Tuning an antibody against a restriction endonuclease domain-containing protein

A surface that mixes arginines, acidic side chains and an exposed tryptophan poses an awkward chemical problem. Charged groups are comfortable in water, and a binder that covers them has to make up for the water it displaces. Nonpolar groups are easier to bury, but only against a partner of the right shape. Here an antibody Fv faces such a site, spread over the strands, loops and a helix of a restriction endonuclease domain-containing protein from a Dehalococcoidia bacterium.

The target sequence: MPVKELRDQRHTGTVAEIAQSRFPYPSEDHPELETLLNDPEPSMSVGEWEGEPLYPDIVVVRRPGQWLEFMAQVETADTMTDEQAEKKWLPFSKMGELLLYVPAGQVQQAKRLCRKHGINYKGIRTWRYRPVWGLTIAEA

The starting antibody: VH: EVTLKESGPALVKPTQTLTLTCTFSGFSLSSSDFGAGWIRQPPGKALEWLANIFPNDDTDYNPSLKNRLTISKDTSKNQVVLTMTNMDPVDTATYYCARITKTLKMVWGQGTMVTVSS VL: DIQMTQSPSSLSASVGDRVTITCLASEDIAKKLAWYQQKPGKAPKLLIYAATSLESGVPSRFSGSGSGTDYTLTISSLQPEDFATYYCQQTNILPWTFGGGTKVEIK

Co-folded model of the target and the binder:
């Protein structure tokens, strides 16, 4: 399997697991919220930037309607780049509240990229996948 | 039946390094299906999680304690070790070790009181 | 960090009373919540894990409920051995955090 396909599968799996464990909407406490995923395929745009629709990995909306509550973007080590911050994080942050989920050890890089590109985020969390033990999420 | 026992000094002077040992009985630390951790409780205050260690020696640390903590294990002695540098009187607490299961259940040792004073 | 607000901080009750203790998380913790009992000079003892699951060997008078941010420990008929301090703990996001405790005293 090509390296790109393996990275895409890991990203998709991580997005799904973060959404399932952290944003399990609708829920008993929050029947008014709904979590939508834009990976592996786009389903919910949060707006447009330079004529192109924006698809954060995880979108939480409020019902009735689909009013944006917040967004979450999941990065892998290879996507912690100026290009990603400029072309995705910045536009997303202009649409609403943005949470960044970055690999363990990448918090300072995430903060550096946000400062450099003038990105306001709601929060940064780390993720780490441990075989057998699964996904661990930590505050930055 | 798994039991845990903490051991270490009852009194530590400010700036010294604390070393605490947790000895497991009735179970092998080389098992792939549990982790270990440390928690502390200052007198009359909330419990505070400190660190975890997993079977493959992977670790998590409470960021509020920055680089003061090291958790390790010695499987030949069936022990988990916590080292905490630059002790201060505010670090006075009962220190507990715990066994952590995959469902994140914690089974605690009896705890050991550590006082930090001149 | 996820703040765990536990209430009440203390209560007095009689043997046989129904006791309810609440724990409020500052954000959704997806039922990754445990309840512990601690008696003076003793280690905390696990009662409930995953918000609602009773630990083996724990009497059935203990039950847990809740989801999202709001969680409850209930003791259906308080017994003399239940006078202790109770803590909740979230394990959804590191650092794992605990409630401030609820001391249950005999009236």
């Amino acid at each position: 399997m090509p390296v790109k396909e393996l990275r895409d599968q890991r990203h998709t799996g991580t997005v799904a697991e973060i959404a399932q464990s952290r944003f399990p909407y609708p829920s008993e406490d929050h029947p008014e919220l709904e979590t939508l995923l834009n990976d592996p395929e786009p389903s919910m745009s949060v707006g447009e930037w330079e004529g192109e629709p924006l698809y954060p990995d995880i979108v939480v909306v409020r019902r009735p309607g689909q009013w944006l509550e917040f967004m979450a973007q999941v990065e892998t080590a290879d996507t912690m780049t100026d290009e990603q911050a400029e072309k995705k994080w910045l536009p997303f942050s202009k649409m609403g509240e943005l949470l960044l989920y970055v690999p363990a050890g990448q918090v300072q890089q995430a903060k550096r990229l946000c400062r450099k590109h003038g990105i306001n985020y709601k929060g940064i969390r780390t993720w780490r996948y441990r075989p057998v033990w699964g996904l661990t999420i930590a505050e930055a | 039946e798994v039991t845990l026992k903490e051991s270490g000094p009852a009194l530590v002077k400010p700036t010294q390094t604390l070393t605490l040992t947790c000895t497991f009985s009735g179970f092998s630390l080389s098992s792939s299906d549990f982790g270990a951790g440390w928690i502390r409780q200052p007198p009359g205050k909330a419990l505070e999680w400190l660190a975890n260690i997993f079977p493959n020696d992977d670790t998590d640390y409470n960021p509020s304690l920055k680089n003061r903590l090291t958790i390790s294990k010695d499987t030949s002695k069936n022990q988990v070790v916590l080292t905490m540098t630059n002790m201060d009187p505010v670090d006075t607490a009962t220190y507990y070790c715990a066994r952590i299961t995959k469902t994140l259940k914690m089974v605690w040792g009896q705890g050991t009181m550590v006082t930090v004073s001149s | 960090d996820i703040q765990m607000t536990q209430s009440p901080s203390s209560l007095s009750a009689s043997v046989g009373d129904r006791v309810t203790i609440t724990c409020l998380a500052s954000e959704d913790i997806a039922k990754k919540l445990a309840w512990y009992q601690q008696k003076p000079g003793k280690a905390p003892k696990l009662l409930i894990y995953a918000a609602t699951s009773l630990e083996s060997g724990v009497p059935s008078r203990f039950s847990g409920s809740g989801s999202g941010t709001d969680y409850t420990l209930t003791i259906s008929s308080l017994q003399p051995e239940d006078f202790a301090t109770y803590y909740c703990q979230q394990t959804n996001i590191l650092p794992w955090t605990f409630g401030g405790g609820t001391k249950v005293e005999i009236k």

All the structures and binding outcomes here come from a computational model, and none has been measured. Residues are numbered sequentially along each chain, not by an antibody numbering scheme. Each variant is built on the best design so far, called the parent, and compared with it.

In the starting model, the heavy chain covers the stretch from target Arg128 to Trp133. The light chain lays its CDR-L3 loop along target Thr136 to Glu139, while CDR-L1 and nearby framework reach toward target Ser21 to Asp29.

1. Light-chain L94Y, in CDR-L3, lowers predicted affinity. In the parent, Leu94 rests against target Thr136 and Ala138, and its backbone forms hydrogen bonds with the backbone of target Ile137 and Glu139. Tyrosine could in principle make the same bonds, but its large, rigid ring may not fit while the backbones stay so close. That is an inference, since the model cannot place this variant reliably. Leu94 stays.

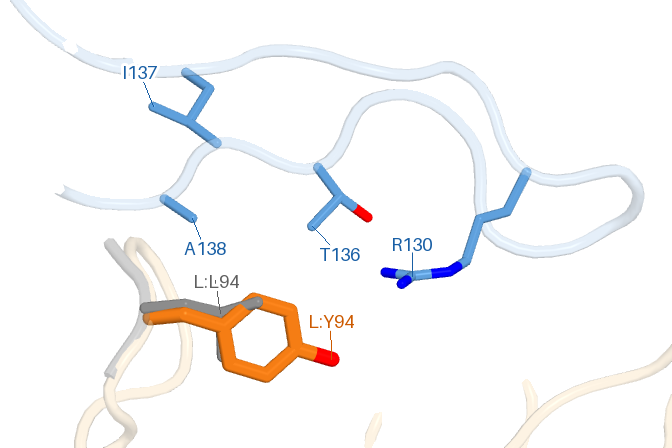
Light-chain L94Y beside target Arg130, Thr136, Ile137 and Ala138, with the old side chain in gray, the new one in orange and target residues in blue. Each close-up shows one of several predicted models, with close polar atoms joined by dashes; the discussion ignores those that don't recur across predictions.

2. Heavy-chain G35R, in CDR-H1, is disfavored by the calculation. Gly35 only grazes target Trp133, and no dependable structure shows where the arginine goes. Arginine can stack on tryptophan, but here it may lack room, and it brings positive charge toward an already arginine-rich surface. The parent keeps its glycine.

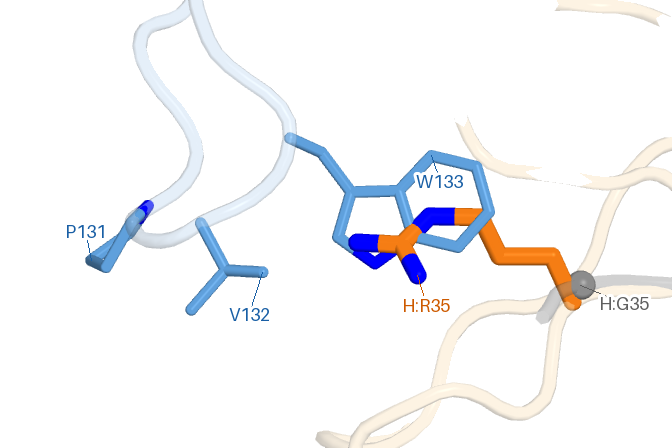
Heavy-chain G35R, laid onto the parent's pose, with target Pro131, Val132 and Trp133.

3. With heavy-chain D58E and light-chain E27Q together, predicted affinity falls. In the parent, Asp58 of CDR-H2 forms salt bridges with target Arg128 and Arg130. Glu27 of CDR-L1 pairs with target Arg125, though it also lies near the like charge of target Glu139. One mutation lengthens an acid and the other neutralizes one, so either could disturb an arginine pairing. The variant's binding geometry is uncertain and the two effects cannot be separated. Neither mutation is kept.

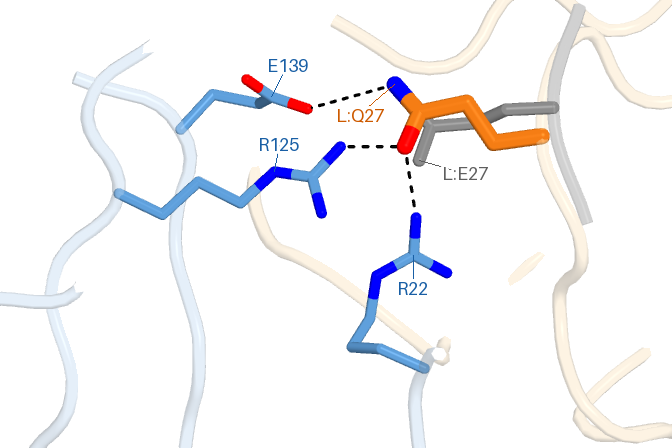
Light-chain E27Q with target Arg22, Arg125 and Glu139.

4. Heavy-chain D60G, in CDR-H2, reduces predicted affinity. Like heavy-chain Asp58, Asp60 forms salt bridges with target Arg128 and Arg130. Glycine removes the carboxylate and loosens the backbone, and the model no longer settles on a clear complex. The likely lesson is that Asp58 alone does not satisfy these arginines, although added flexibility could also contribute. Asp60 remains.

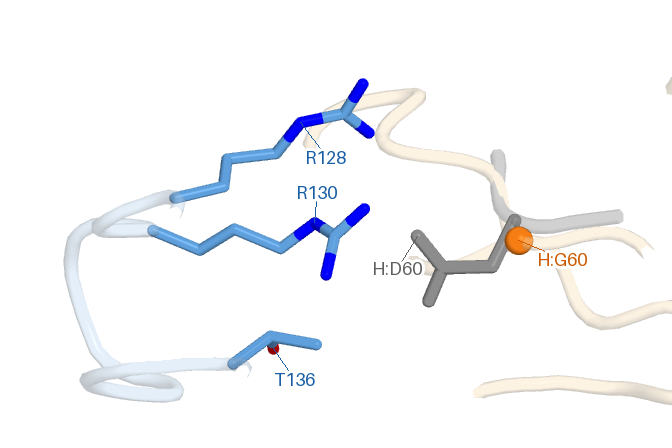
Heavy-chain D60G, overlaid on the parent's pose, with target Arg128, Arg130 and Thr136.

5. Light-chain I93F, in CDR-L3, is disfavored. Ile93 nestles among target Arg22, Arg125, Ile137, Ala138 and Glu139, where the helix and strands meet. Phenylalanine is also hydrophobic, so the loss suggests a problem of size or shape, with a flat ring replacing a compact, branched side chain. There is no trustworthy pose to confirm this, and the parent is unchanged.

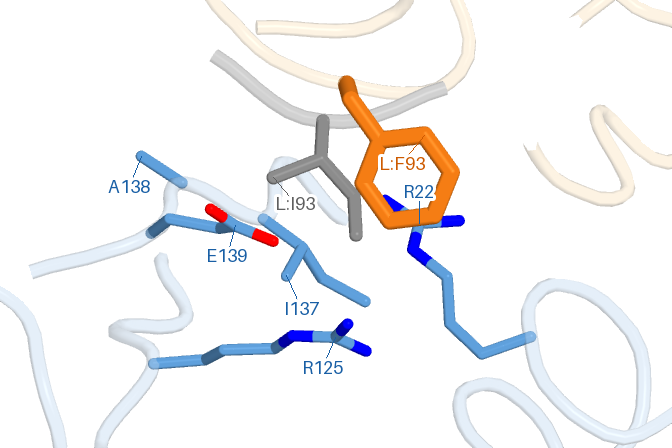
Light-chain I93F among target Arg22, Arg125, Ile137, Ala138 and Glu139.

6. Light-chain L94M makes predicted affinity fall. Methionine is close to leucine in size and might seem able to cover target Thr136 and Ala138 equally well, yet the variant cannot be docked with confidence. Taken with the tyrosine result, this suggests that leucine's short, branched shape helps seat the backbone against the target strand. Leucine is retained.

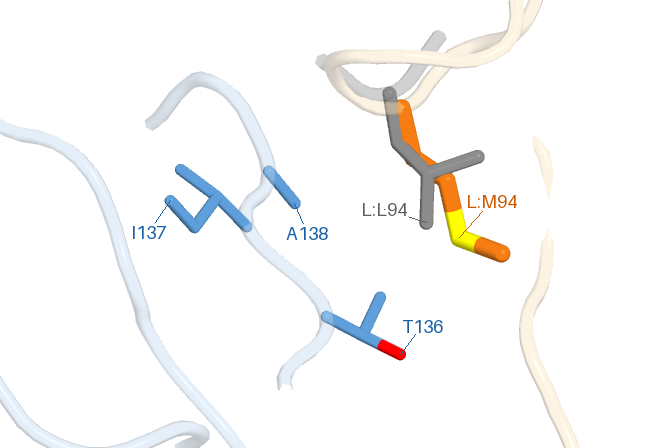
Light-chain L94M next to target Thr136, Ile137 and Ala138.

7. Light-chain N92D, in CDR-L3, raises predicted affinity. Asn92 makes only glancing contact with target Ser21, Arg22 and Ile137, whereas Asp92 forms a hydrogen bond with Ser21 and a salt bridge with Arg22. Aspartate has nearly the same shape as asparagine, so it probably adds a complementary charge without forcing the loop to repack. This variant becomes the parent.

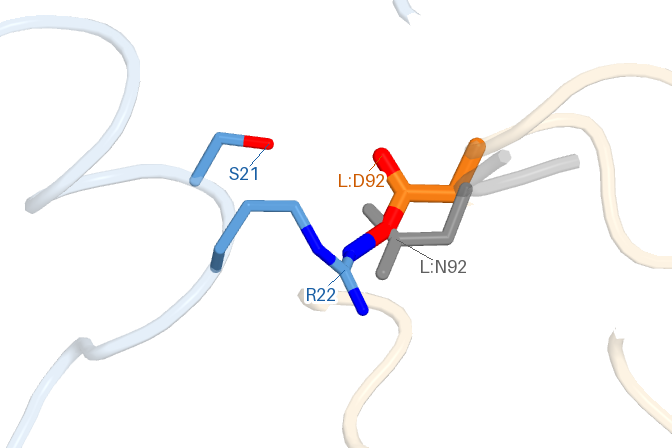
Light-chain N92D with target Ser21 and Arg22.

8. Light-chain I93R is strongly disfavored by the calculation. The parent's isoleucine lies against target Ile137 and Ala138, with target Arg22 and Arg125 alongside. An arginine might pair with target Glu139, but it would also put a long, positive side chain beside others of the same charge. Repulsion and lost packing are plausible causes, though the model offers no reliable arrangement to inspect. Ile93 stays.

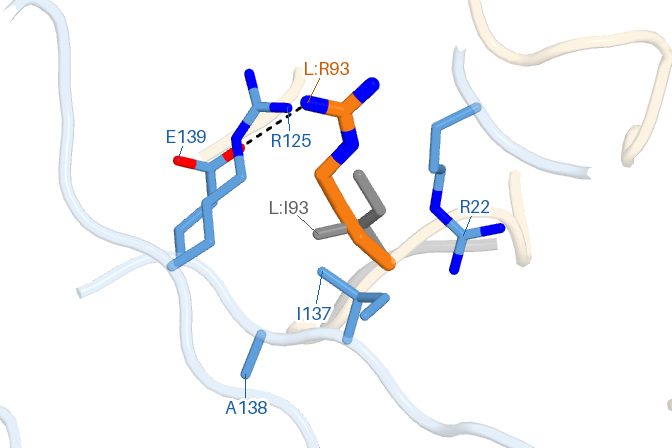
Light-chain I93R among target Arg22, Arg125, Ile137, Ala138 and Glu139.

9. When heavy-chain G35I is combined with light-chain I93E, predicted affinity falls sharply. Glutamate looks like a match for target Arg22 and Arg125, but it gives up the hydrophobic packing of light-chain Ile93 and would sit near target Glu139. Meanwhile, isoleucine adds bulk where heavy-chain Gly35 just brushes target Trp133. The complex is poorly defined, and either mutation or both could be responsible. Both are dropped.

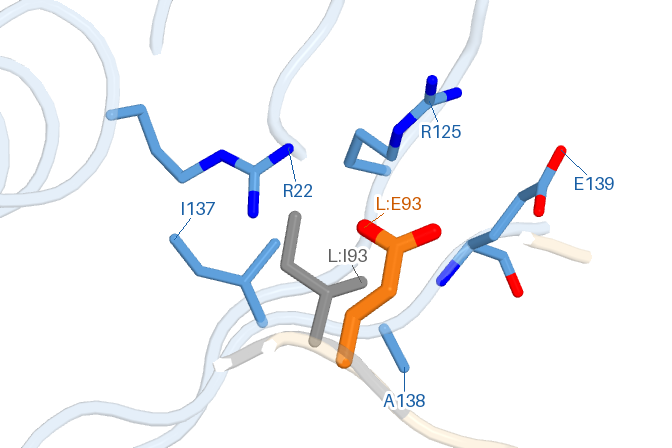
Light-chain I93E with target Arg22, Arg125, Ile137, Ala138 and Glu139.

10. Heavy-chain L104I, in CDR-H3, leaves predicted affinity about the same. Leu104 is only in marginal contact with target Trp133, and Ile104 has no consistent contact with the target. Exchanging similar hydrophobic side chains at the fringe of the interface appears to matter little. The parent keeps Leu104.

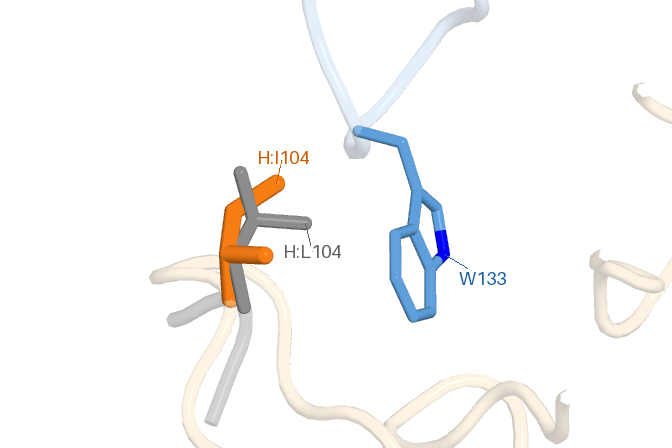
Heavy-chain L104I with target Trp133.

11. Light-chain E27H brings a large fall in predicted affinity. In the current parent, Glu27 forms salt bridges with both target Arg22 and Arg125. Histidine is mostly neutral and cannot replace that charge pairing, and the variant has no well-defined pose. Any relief from repulsion by target Glu139 seems outweighed. This also fits the loss in variant 3, without proving its cause. Glu27 is kept.

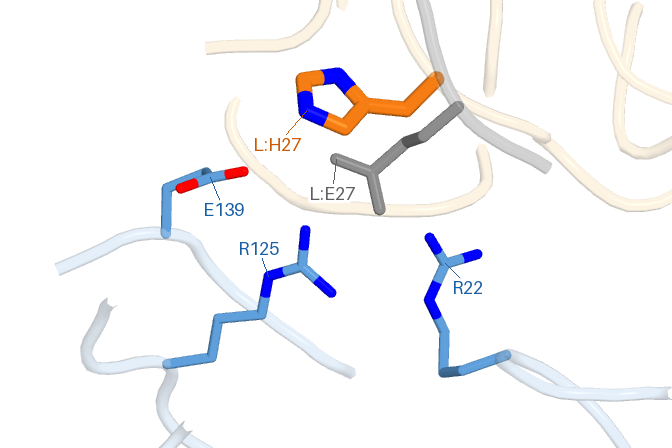
Light-chain E27H with target Arg22, Arg125 and Glu139.

12. Light-chain A30F, in CDR-L1, is favored by the calculation. Ala30 scarcely reaches target Ser21, but Phe30 lies against target Arg22, Pro24 and Tyr25. Proline rings, aromatic rings and arginine side chains all make good partners for phenylalanine. Elsewhere, heavy-chain Lys102 loses its packing against target Trp133, and light-chain Asp92 loses its hydrogen bond to target Ser21. The added packing apparently more than compensates, and Phe30 joins Asp92 in the parent.

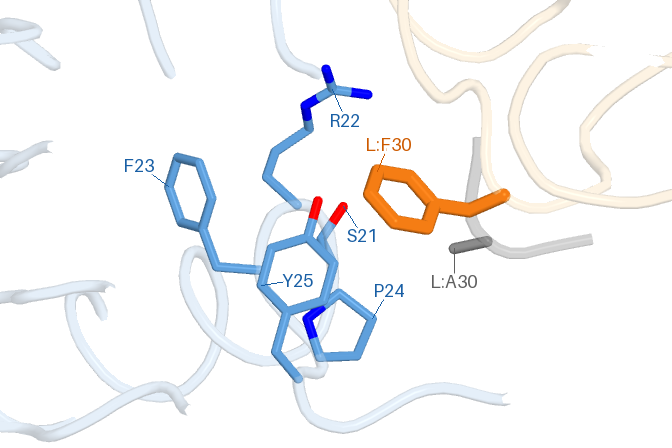
Light-chain A30F with target Ser21, Arg22, Phe23, Pro24 and Tyr25.

13. With light-chain I93L, predicted affinity falls. Leu93 still touches target Arg22, Arg125 and Ile137, but it loses the contacts that isoleucine makes with target Ala138 and Glu139. The two side chains are isomers, so the position of the branch seems to decide how much of this surface is covered. Ile93 is retained.

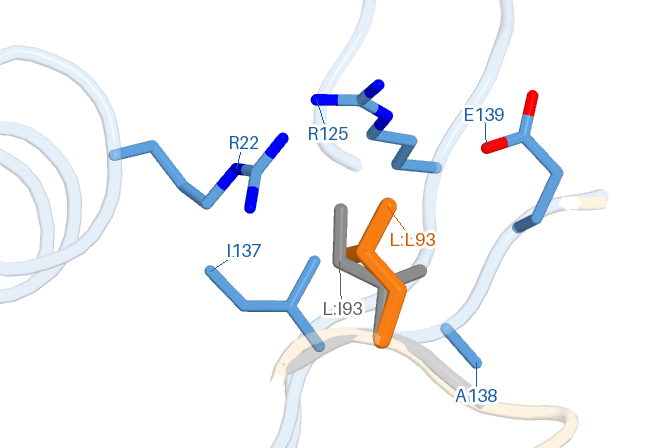
Light-chain I93L among target Arg22, Arg125, Ile137, Ala138 and Glu139.

14. Heavy-chain D33E and P55Y, in CDR-H1 and CDR-H2 respectively, together raise predicted affinity. Asp33 skims target Val132 and Trp133, and Glu33 skims only Trp133. Tyr55 sits against Trp133 as Pro55 does, but offers a broader, aromatic face. Nearby, heavy-chain Ser32 gains a backbone hydrogen bond to target Trp133, heavy-chain Thr59 regains one to target Arg130, and heavy-chain Lys102 meets Trp133 again. The loops may settle more closely around the tryptophan, though neither mutation can be credited alone. Both are carried forward.

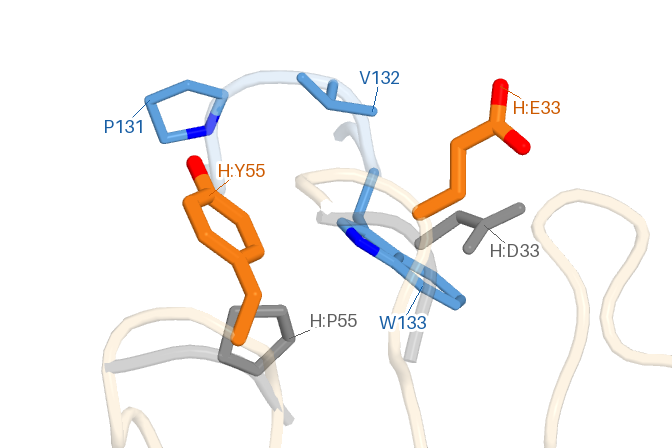
Heavy-chain P55Y and D33E with target Pro131, Val132 and Trp133.

The best design overall is variant 14, which carries light-chain A30F and N92D with heavy-chain D33E and P55Y. The calculation favors it over the start by a wide margin, although confidence in its modelled interface is only moderate.

Its sequence: VH: EVTLKESGPALVKPTQTLTLTCTFSGFSLSSSEFGAGWIRQPPGKALEWLANIFYNDDTDYNPSLKNRLTISKDTSKNQVVLTMTNMDPVDTATYYCARITKTLKMVWGQGTMVTVSS VL: DIQMTQSPSSLSASVGDRVTITCLASEDIFKKLAWYQQKPGKAPKLLIYAATSLESGVPSRFSGSGSGTDYTLTISSLQPEDFATYYCQQTDILPWTFGGGTKVEIK

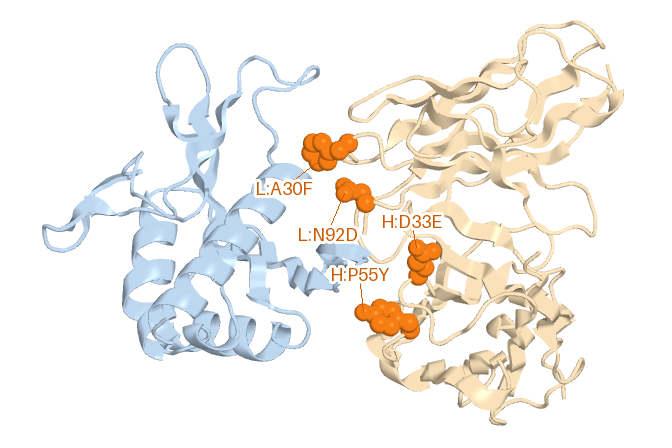
The whole final complex, with the target in pale blue, the antibody in pale orange and side chains that differ from the start as orange spheres.

What this target wants, according to the predictions, begins with acidic partners for its arginines. Heavy-chain Asp58 and Asp60 meet target Arg128 and Arg130. Light-chain Glu27 pairs with target Arg22 and Arg125, and light-chain Asp92 also engages Arg22.

The predictions also favor closely fitted hydrophobic side chains: isoleucine at light-chain position 93, and leucine at 94, whose backbone pairs with the target strand. An aromatic ring suits light-chain position 30, over target Arg22 and Pro24. Target Trp133 is held by heavy-chain Phe54, Tyr55 and Lys102, with the caveat that Tyr55 is tested only alongside heavy-chain Glu33.

The changes to avoid, on this evidence, are removing the acids at light-chain 27 or heavy-chain 60, reshaping light-chain 93 or 94 even conservatively, and probably adding bulk at heavy-chain 35. The clearest predicted gains come where a side chain only just reaches the target and its replacement matches the chemistry in front of it.